F113 juts from a helix of the target, an ABC transporter ATP-binding protein from Acidithiobacillus. With F95, F98 and W100 on a neighbouring loop, it gives the site an aromatic character. The binder is a helical miniprotein of 75 residues. Every structure and outcome here comes from computation, and no binding has been measured.

Target: MSNLENPAQNCPLLLCKDISKSYGQTAILQNISLELPAAQIVALLGPNGAGKSTLLTCLTGLVLPNHGAIQIMGQNVAQLDVQRRIQTGYVPQEFSGFSWLRVHQLLDLIAGFYPAADRYWKKLEDWASLDPAKKVQELSGGQRQRLAIVLAMRHRPRVLLLDEPVSQLDPQARQDFLSLLHEHVQEREAAVLLSSHIVSDLERICSRFLVLHHGRMLADWPRQTLQPGETETRFLELTREVS

Starting binder: MKDEIEKLQKNSDFQVITYYLRIAAPSSKKKNRKKAKKIFRSALRKFVKKYFKDEEDYRELASEADKRIDRYFPD

Modelled complex:
């Protein structure tokens, strides 16, 4: 039963309809539709190879789908204006771009693309705890993941697309990051899509769980319909039964 | 060559560089545009050279990288 009071409060910050994507003869995504509401963290679950990274890169506008439409803050993702682009953040599954730059050089370069008031977030940078003098190529996988998170979130965007952002973080760093993410979502009324194949800590902060498998969206579970600890069990059962 | 272009587009480093390139051009102040354009061109060219060693493939893929620079940093 839908509530038709005040449609502006119900407008998603990101909307995609009937997204399909193939590479050559291989279909990667088939008829994907989803919405990211303001002030919510949505989890995108799926085994490796399910199409999660392809979906996220389509949603950023980096990869054009073969069919379907994507909007961020009411504009087609392929033609976003500058005001909307600076409201986006993206964490790739792996980050080693700009490998010859030192951390401080990369941070300064990227900061220059955003308003000055959005260039510093002490808690986030303290959490990342990166040596500014090291080159990006000298960082461990976990350190590069922290750097990618800082680059994606330091400007406090309203739309975040995070590809396996916690996969290389130790348990404490993961918990601290998820707490920072949750605080940001509350403060900015941000919309977040966070992909993962590891579920355990997401029940505390995510409002919905989407399950992607073999390029199709198999499930969409509001958090309130799940018992504590139930999400992982249902995810494993659903992806095992389909394969 | 189409397969090589698809491999390039799927690579996470190329995606990251391209993502920030899309943000950089319309967001950069005039004083920063020349420096940013140079850094992004260098990043894309180094990436293409790192992953593609055939001289002919390099030229075609470097041209694709340059087209992305020119799309976001028109002269």
């Amino acid at each position: 039963m839908s509530n038709l009071e005040n449609p502006a409060q119900n407008c998603p910050l990101l909307l995609c309809k009937d997204i399909s994507k193939s590479y050559g003869q291989t279909a990667i995504l088939q008829n994907i539709s989803l919405e990211l509401p303001a002030a919510q963290i949505v989890a995108l679950l799926g085994p490796n190879g399910a199409g999660k990274s392809t979906l996220l890169t389509c949603l950023t506008g980096l990869v054009l789908p073969n069919h379907g439409a994507i909007q961020i803050m009411g504009q087609n993702v392929a033609q976003l204006d500058v005001q909307r682009r600076i409201q986006t953040g993206y964490v790739p599954q792996e980050f080693s771009g700009f490998s010859w730059l030192r951390v401080h050089q990369l941070l300064d370069l990227i900061a220059g693309f955003y308003p000055a008031a959005d260039r510093y977030w002490k808690k986030l940078e303290d959490w990342a705890s990166l040596d500014p003098a090291k080159k990006v190529q000298e960082l461990s996988g976990g350190q590069r993941q922290r750097l990618a998170i800082v680059l994606a979130m330091r400007h406090r965007p309203r739309v975040l697309l995070l590809d396996e952002p916690v996969s290389q973080l130790d348990p404490q760093a993961r918990q601290d990051f998820l707490s920072l993410l949750h605080e940001h979502v509350q403060e900015r009324e941000a919309a977040v899509l966070l992909s993962s194949h590891i579920v355990s800590d997401l029940e505390r902060i995510c409002s919905r769980f989407l399950v992607l498998h073999h390029g199709r969206m198999l499930a969409d579970w509001p958090r309130q319909t799940l018992q504590p600890g139930e999400t992982e069990t249902r995810f494993l059962e659903l992806t095992r039964e389909v394969s | 060559m189409k397969d090589e272009i698809e491999k390039l587009q799927k690579n996470s480093d190329f995606q990251v560089i391209t993502y920030y390139l899309r943000i950089a051009a319309p967001s950069s102040k005039k004083k920063n545009r020349k420096k940013a354009k140079k850094i992004f061109r260098s990043a894309l060219r180094k990436f293409v050279k790192k992953y593609f060693k055939d001289e002919e493939d390099y030229r075609e893929l470097a041209s694709e990288a340059d087209k992305r620079i020119d799309r976001y940093f028109p002269d």

The binder lays its second helix across the site, with the first and third on the flanks. Each variant changes the binder and is compared with the reference, the best design so far.

Problem: What does V16→Y/Y19→H do in helix 2?

Solution: The pair is predicted to be beneficial and becomes the reference. Y16 keeps valine's contacts with target P92 and F95 and also reaches Y90, A148 and L151. H19 stays against target L62 and Y90 but lacks tyrosine's hydrogen bonds to T88. Fuller hydrophobic packing may outweigh that loss, though neither change is tested alone.

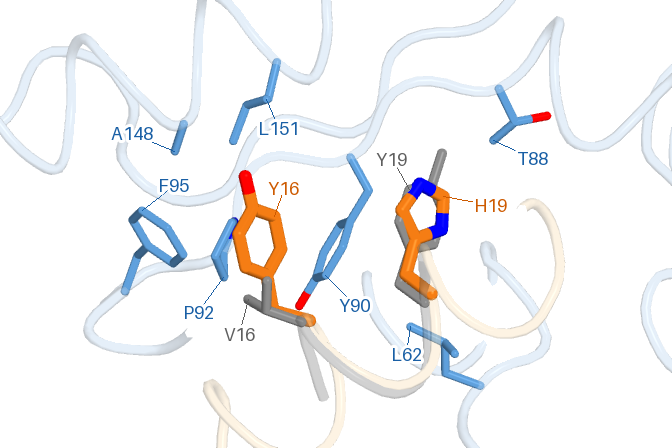
V16→Y/Y19→H near target L62, T88, Y90, P92 and F95, with old side chains gray, new ones orange and target residues blue. Only one of the repeated predictions is pictured each time, with dashes for its possible hydrogen bonds; the text follows the consensus of the predictions, so the two can differ.

Problem: How does Q9→S/T18→M/A24→Q fare, across helices 1 and 2?

Solution: It is predicted to be strongly deleterious, and no reliable complex emerges. In the reference, Q9 grazes target Y23 and V63, T18 meets L62, and A24 lies against F113. A long polar glutamine may fit poorly beside that ring, but the cause cannot be assigned.

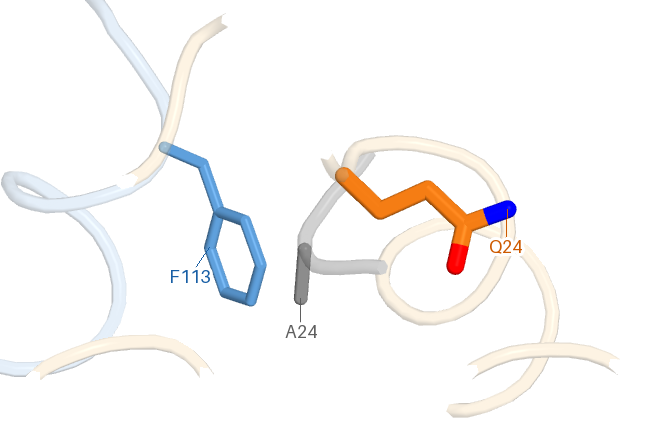
A24→Q beside target F113.

Problem: What about D13→L/I23→L in helix 2, together with K46→H in helix 3?

Solution: The predicted effect is severely deleterious, leaving the binder's placement uncertain. D13 normally hydrogen-bonds to target S96 and the backbone of S96 and G97, which leucine's side chain cannot do. That is one plausible cause, but I23, against target R85 and Y114, and K46, against W100, change too.

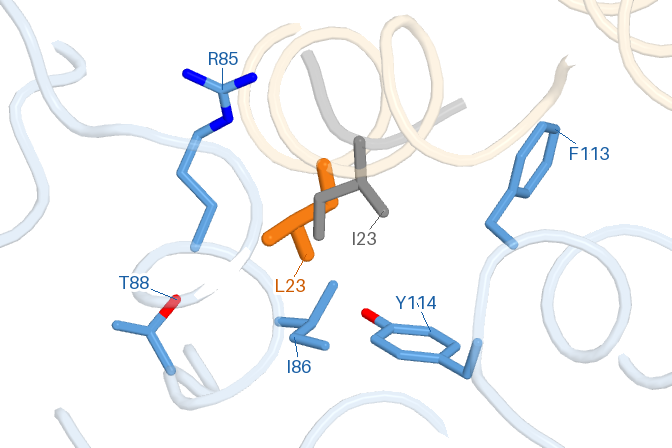
I23→L near target R85, F113 and Y114.

Problem: Do the conservative helix 2 changes Y16→F/I23→L/A24→V matter?

Solution: Together they are predicted to be deleterious. F16 trades target Y90 and A148 for F98, while L23 and V24 keep their predecessors' partners. Binder S27 slips off target F113. Altered side-chain shapes may disturb the fit even where the neighbours stay the same.

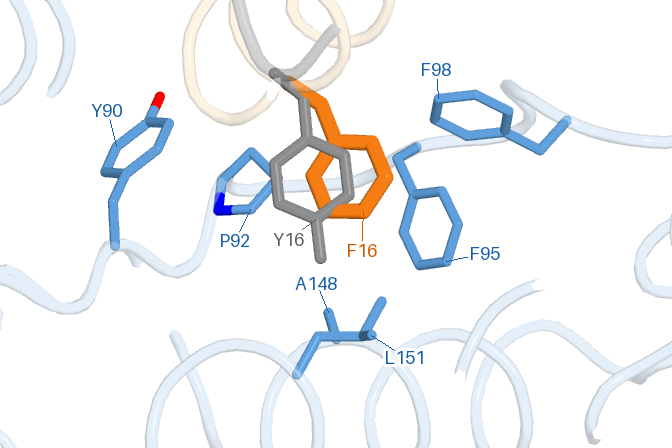
Y16→F among target Y90, P92, F95, F98 and L151.

Problem: What follows from adding aromatic rings with K10→Y/T18→Y/I23→F?

Solution: A deleterious effect is predicted. Y10 and Y18 merely retain target Y23 and L62, respectively, and F23 loses Y114. Binder Y16 also leaves target Y90, and binder R22 leaves target R85. The added bulk finds no new partners and may displace helix 2.

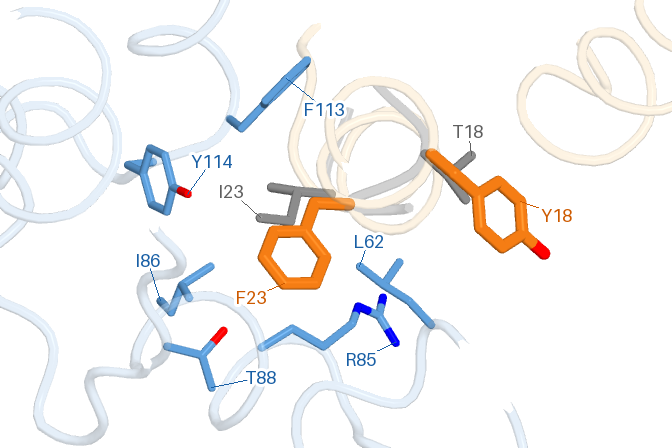
I23→F and T18→Y near target L62, R85 and Y114.

Problem: And K10→E/I23→V, a charge reversal in helix 1 plus a smaller side chain in helix 2?

Solution: This variant is predicted to be deleterious. E10 still rests on target Y23, while V23 keeps target Y114 but no longer reaches R85. Valine may be too short, although the reversed charge could also contribute.

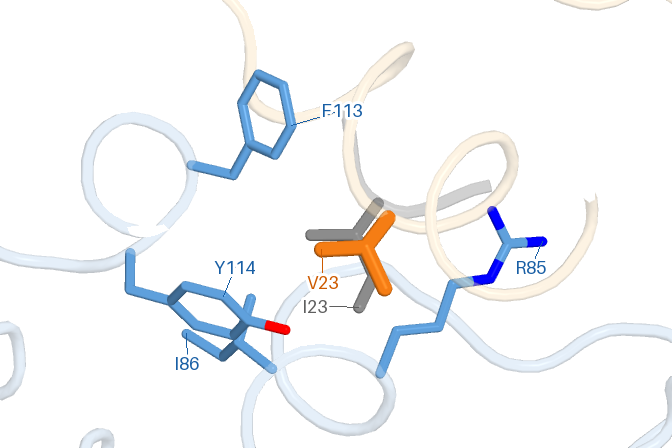
I23→V near target R85 and Y114.

Problem: How does helix 2 respond to S12→N/H19→V/Y20→L?

Solution: The changes are predicted to be highly deleterious, with no trustworthy binding arrangement. In the reference, S12 hydrogen-bonds to the target E94 backbone, H19 touches L62 and Y90, and Y20 contacts I110 and the L151 backbone. Removing two adjacent rings may hollow out the interface's centre.

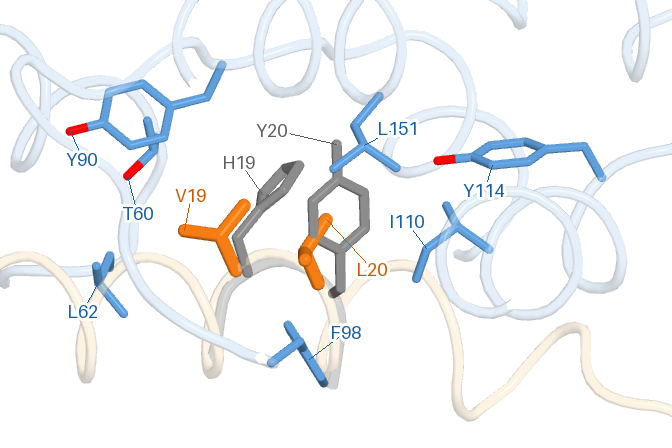
Y20→L and H19→V near target L62, Y90, I110 and L151.

Problem: What happens with I39→L alone, in helix 3?

Solution: The swap is predicted to be deleterious. Isoleucine touches both F98 and L109 of the target, whereas leucine holds only L109. The two are equal in size, so branching close to the backbone probably helps isoleucine meet the F98 ring.

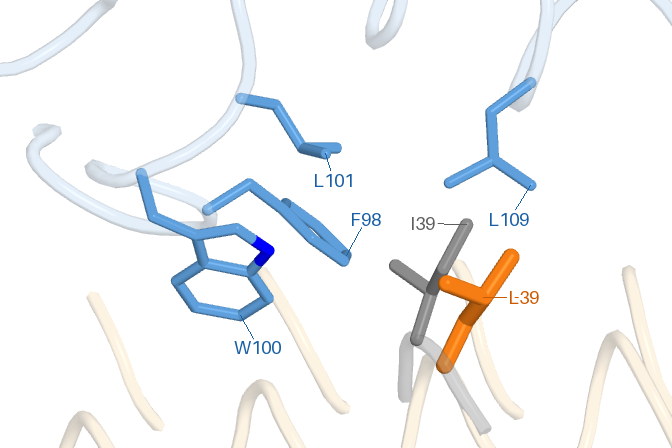
I39→L near target F98, W100 and L109.

Problem: What does S12→D do at the start of helix 2?

Solution: It is predicted to be beneficial and joins the reference. Serine's hydrogen bond to the target E94 backbone disappears, and aspartate only brushes Q93 and E94, so the contacts do not explain the gain. Aspartate often stabilizes the beginning of a helix, which might apply here.

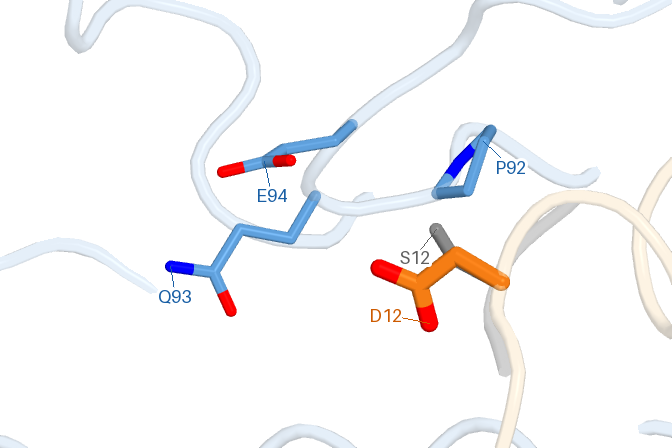
S12→D beside target P92, Q93 and E94.

Problem: How does Y16→I/P26→K in helix 2 fare with the loop change D54→E?

Solution: The prediction is beneficial, and all three are carried forward. Y16 in the current reference touches only target P92 and F95; I16 adds Y90. K26 keeps proline's contact with target V82, and position 54 has no lasting target contact either way. Binder D12 gains a hydrogen bond to the target Q93 backbone, while binder R22 loses its backbone bond to target R85. Snugger packing or a helix freed of proline could be responsible.

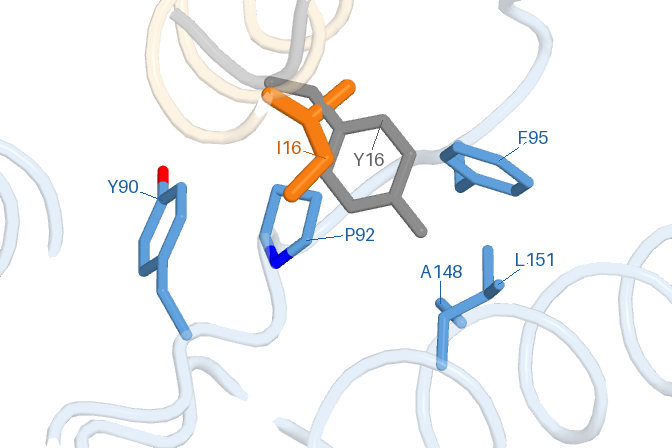
Y16→I among target Y90, P92 and F95.

Problem: What comes of I23→L/F40→Y, in helices 2 and 3?

Solution: The pair is predicted to be sharply deleterious, and the binder finds no dependable position. I23 had met target R85 and Y114, and F40 sat against F98 and F113. A hydroxyl may be hard to bury between those rings, but leucine at 23 also appears only in variants that fare worse.

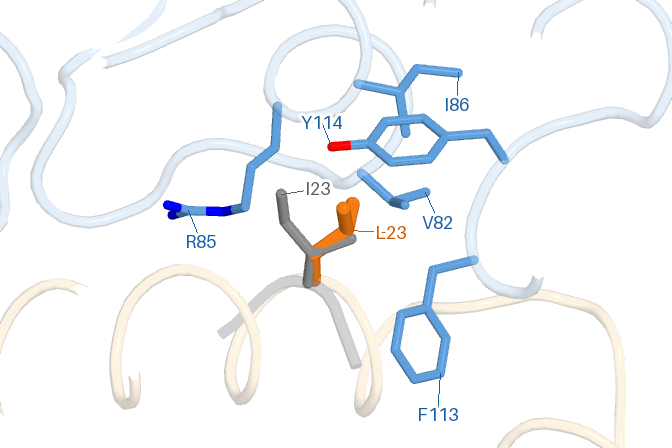
I23→L near target R85, I86 and Y114.

Problem: Does removing a hydroxyl with Y20→F matter in helix 2?

Solution: The change is predicted to be neutral, so the reference stands. F20 still presses against target I110 and L151, without the hydrogen bond to the L151 backbone. The ring seems to do most of the work.

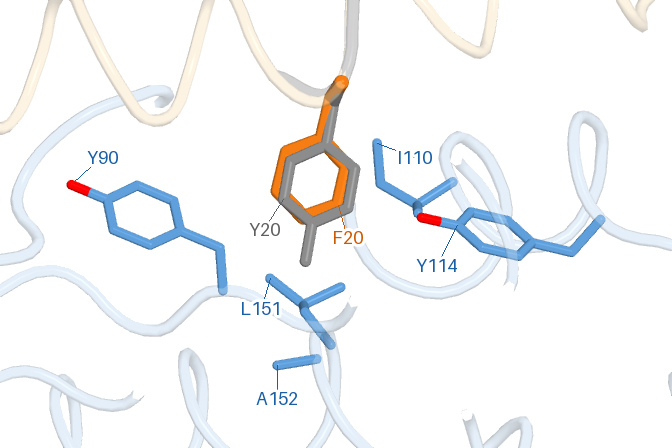
Y20→F near target I110, L151 and A152.

Problem: What is the effect of N32→L, early in helix 3?

Solution: Leucine is predicted to be beneficial and is kept. Asparagine hydrogen-bonds to the target G112 backbone, whereas leucine nestles against G112 and F113. Binder K29 takes over bonding to that backbone, so the variant appears to gain hydrophobic cover while keeping a polar link.

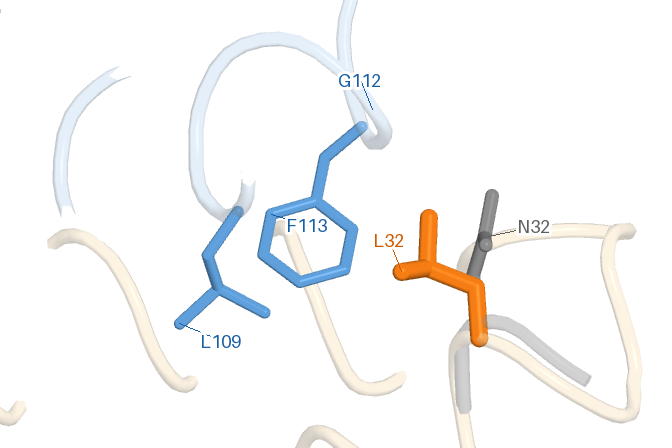
N32→L beside target G112 and F113.

Problem: How does Q9→E play out in helix 1?

Solution: A neutral result is predicted, and the change is not adopted. Glutamate keeps the contact with target V63 and adds a hydrogen bond to Y23. At the interface's edge, competition from water may make such a bond worth little.

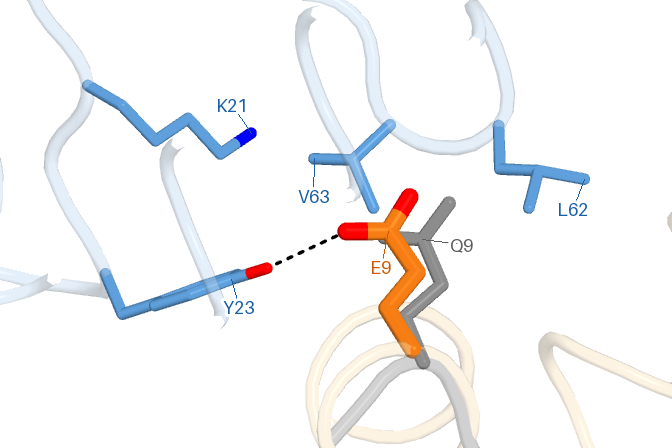
Q9→E near target Y23 and V63.

Problem: What does the charge reversal K46→E do in helix 3?

Solution: It is predicted to be neutral, and lysine stays. E46 retains target W100 and adds hydrogen bonds to S99 and the backbone of F98 and S99. Binder I39 loses target W100, perhaps offsetting the gain.

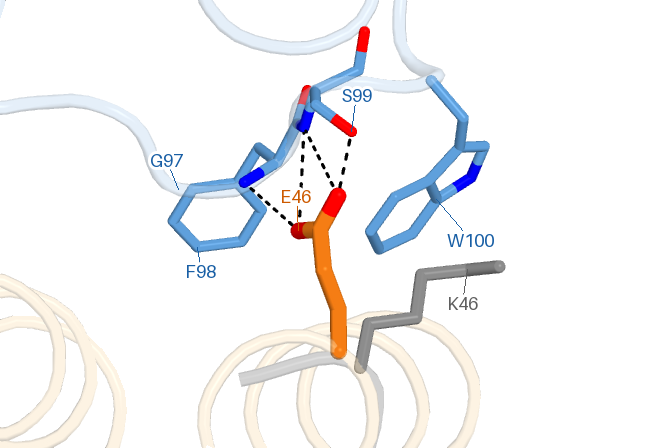
K46→E near target F98, S99 and W100.

Problem: What about K10→L in helix 1?

Solution: The predicted effect is neutral, leaving the reference unchanged. Leucine leans on target Y23 just as lysine does, suggesting that lysine's hydrocarbon stem already supplies enough nonpolar surface.

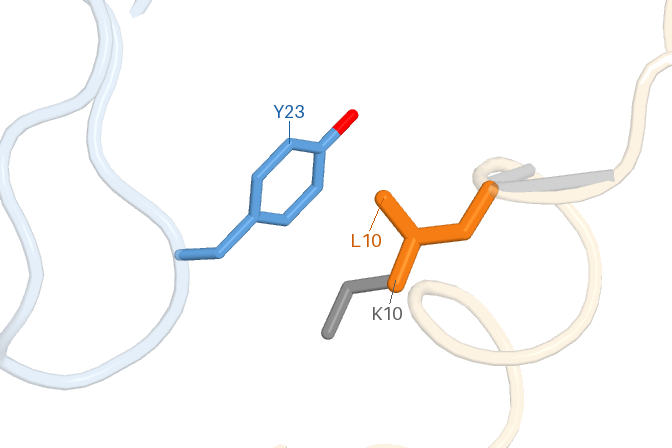
K10→L beside target Y23.

Problem: How do K10→Q/Q15→N fare in helices 1 and 2?

Solution: They are predicted to be neutral and are set aside. Q10 keeps target Y23, but the shorter N15 only skims T57, L62 and Y90, where glutamine packed. New polar contacts, including a salt bridge from binder E6 to target K21, may compensate.

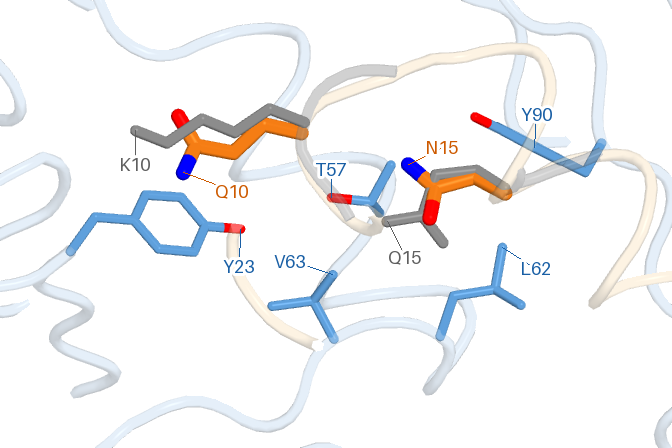
Q15→N and K10→Q near target Y23, T57, L62 and Y90.

Problem: What does S42→E do in helix 3?

Solution: The prediction is neutral, so serine remains. Both side chains touch target W100, and the added charge finds no target partner.

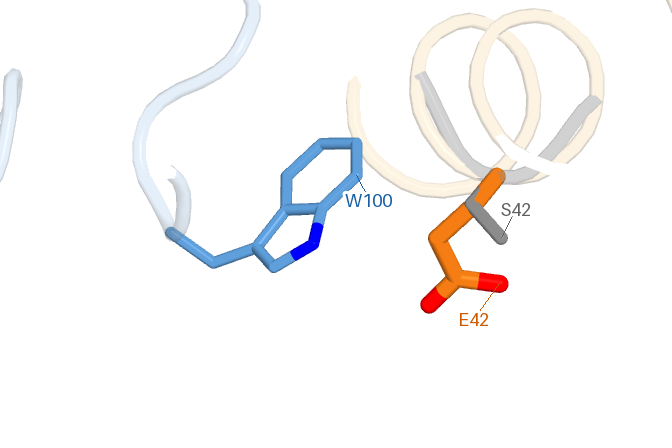
S42→E beside target W100.

The best design carries S12→D/V16→I/Y19→H/P26→K/N32→L/D54→E. It is predicted to be far better than the start, with a confidently modelled interface.

Final binder: MKDEIEKLQKNDDFQIITHYLRIAAKSSKKKLRKKAKKIFRSALRKFVKKYFKEEEDYRELASEADKRIDRYFPD

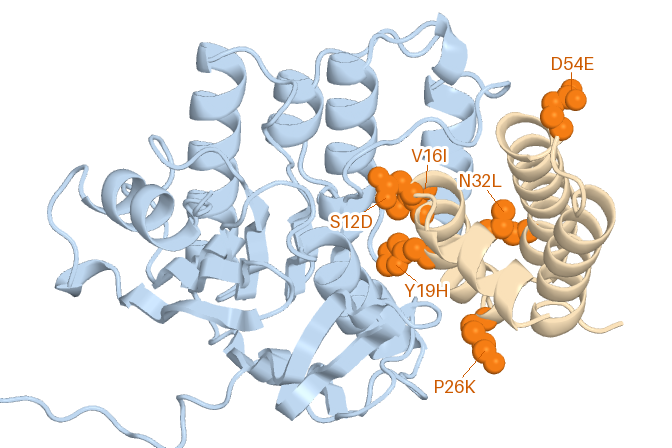
The final complex, with the target pale blue, the binder pale orange and side chains that differ from the start as orange spheres.

The predictions favor closely fitted hydrophobic side chains at this site. Binder helix 2 supplies isoleucine at 16 for target Y90, P92 and F95, and an aromatic ring at 20 for I110 and L151. Around target F113 sit binder A24, L32, A36 and F40, while binder I39 bridges target F98 and L109. Single changes support leucine over asparagine at 32 and isoleucine over leucine at 39.

The favored polar residues are binder D12 and D13, facing the target loop from Q93 to G97, and H19 against target L62 and Y90. Aspartate at 12 is the only one of these tested alone. Binder positions 9, 10, 42 and 46 tolerate the single changes tried, without predicted gain even when hydrogen bonds are added.

The predictions argue against replacing binder I23, enlarging T18 or A24, removing the charge of D13, stripping the rings from 19 and 20, or adding a hydroxyl to F40. Each of those warnings rests on combined changes, so the individual blame remains uncertain.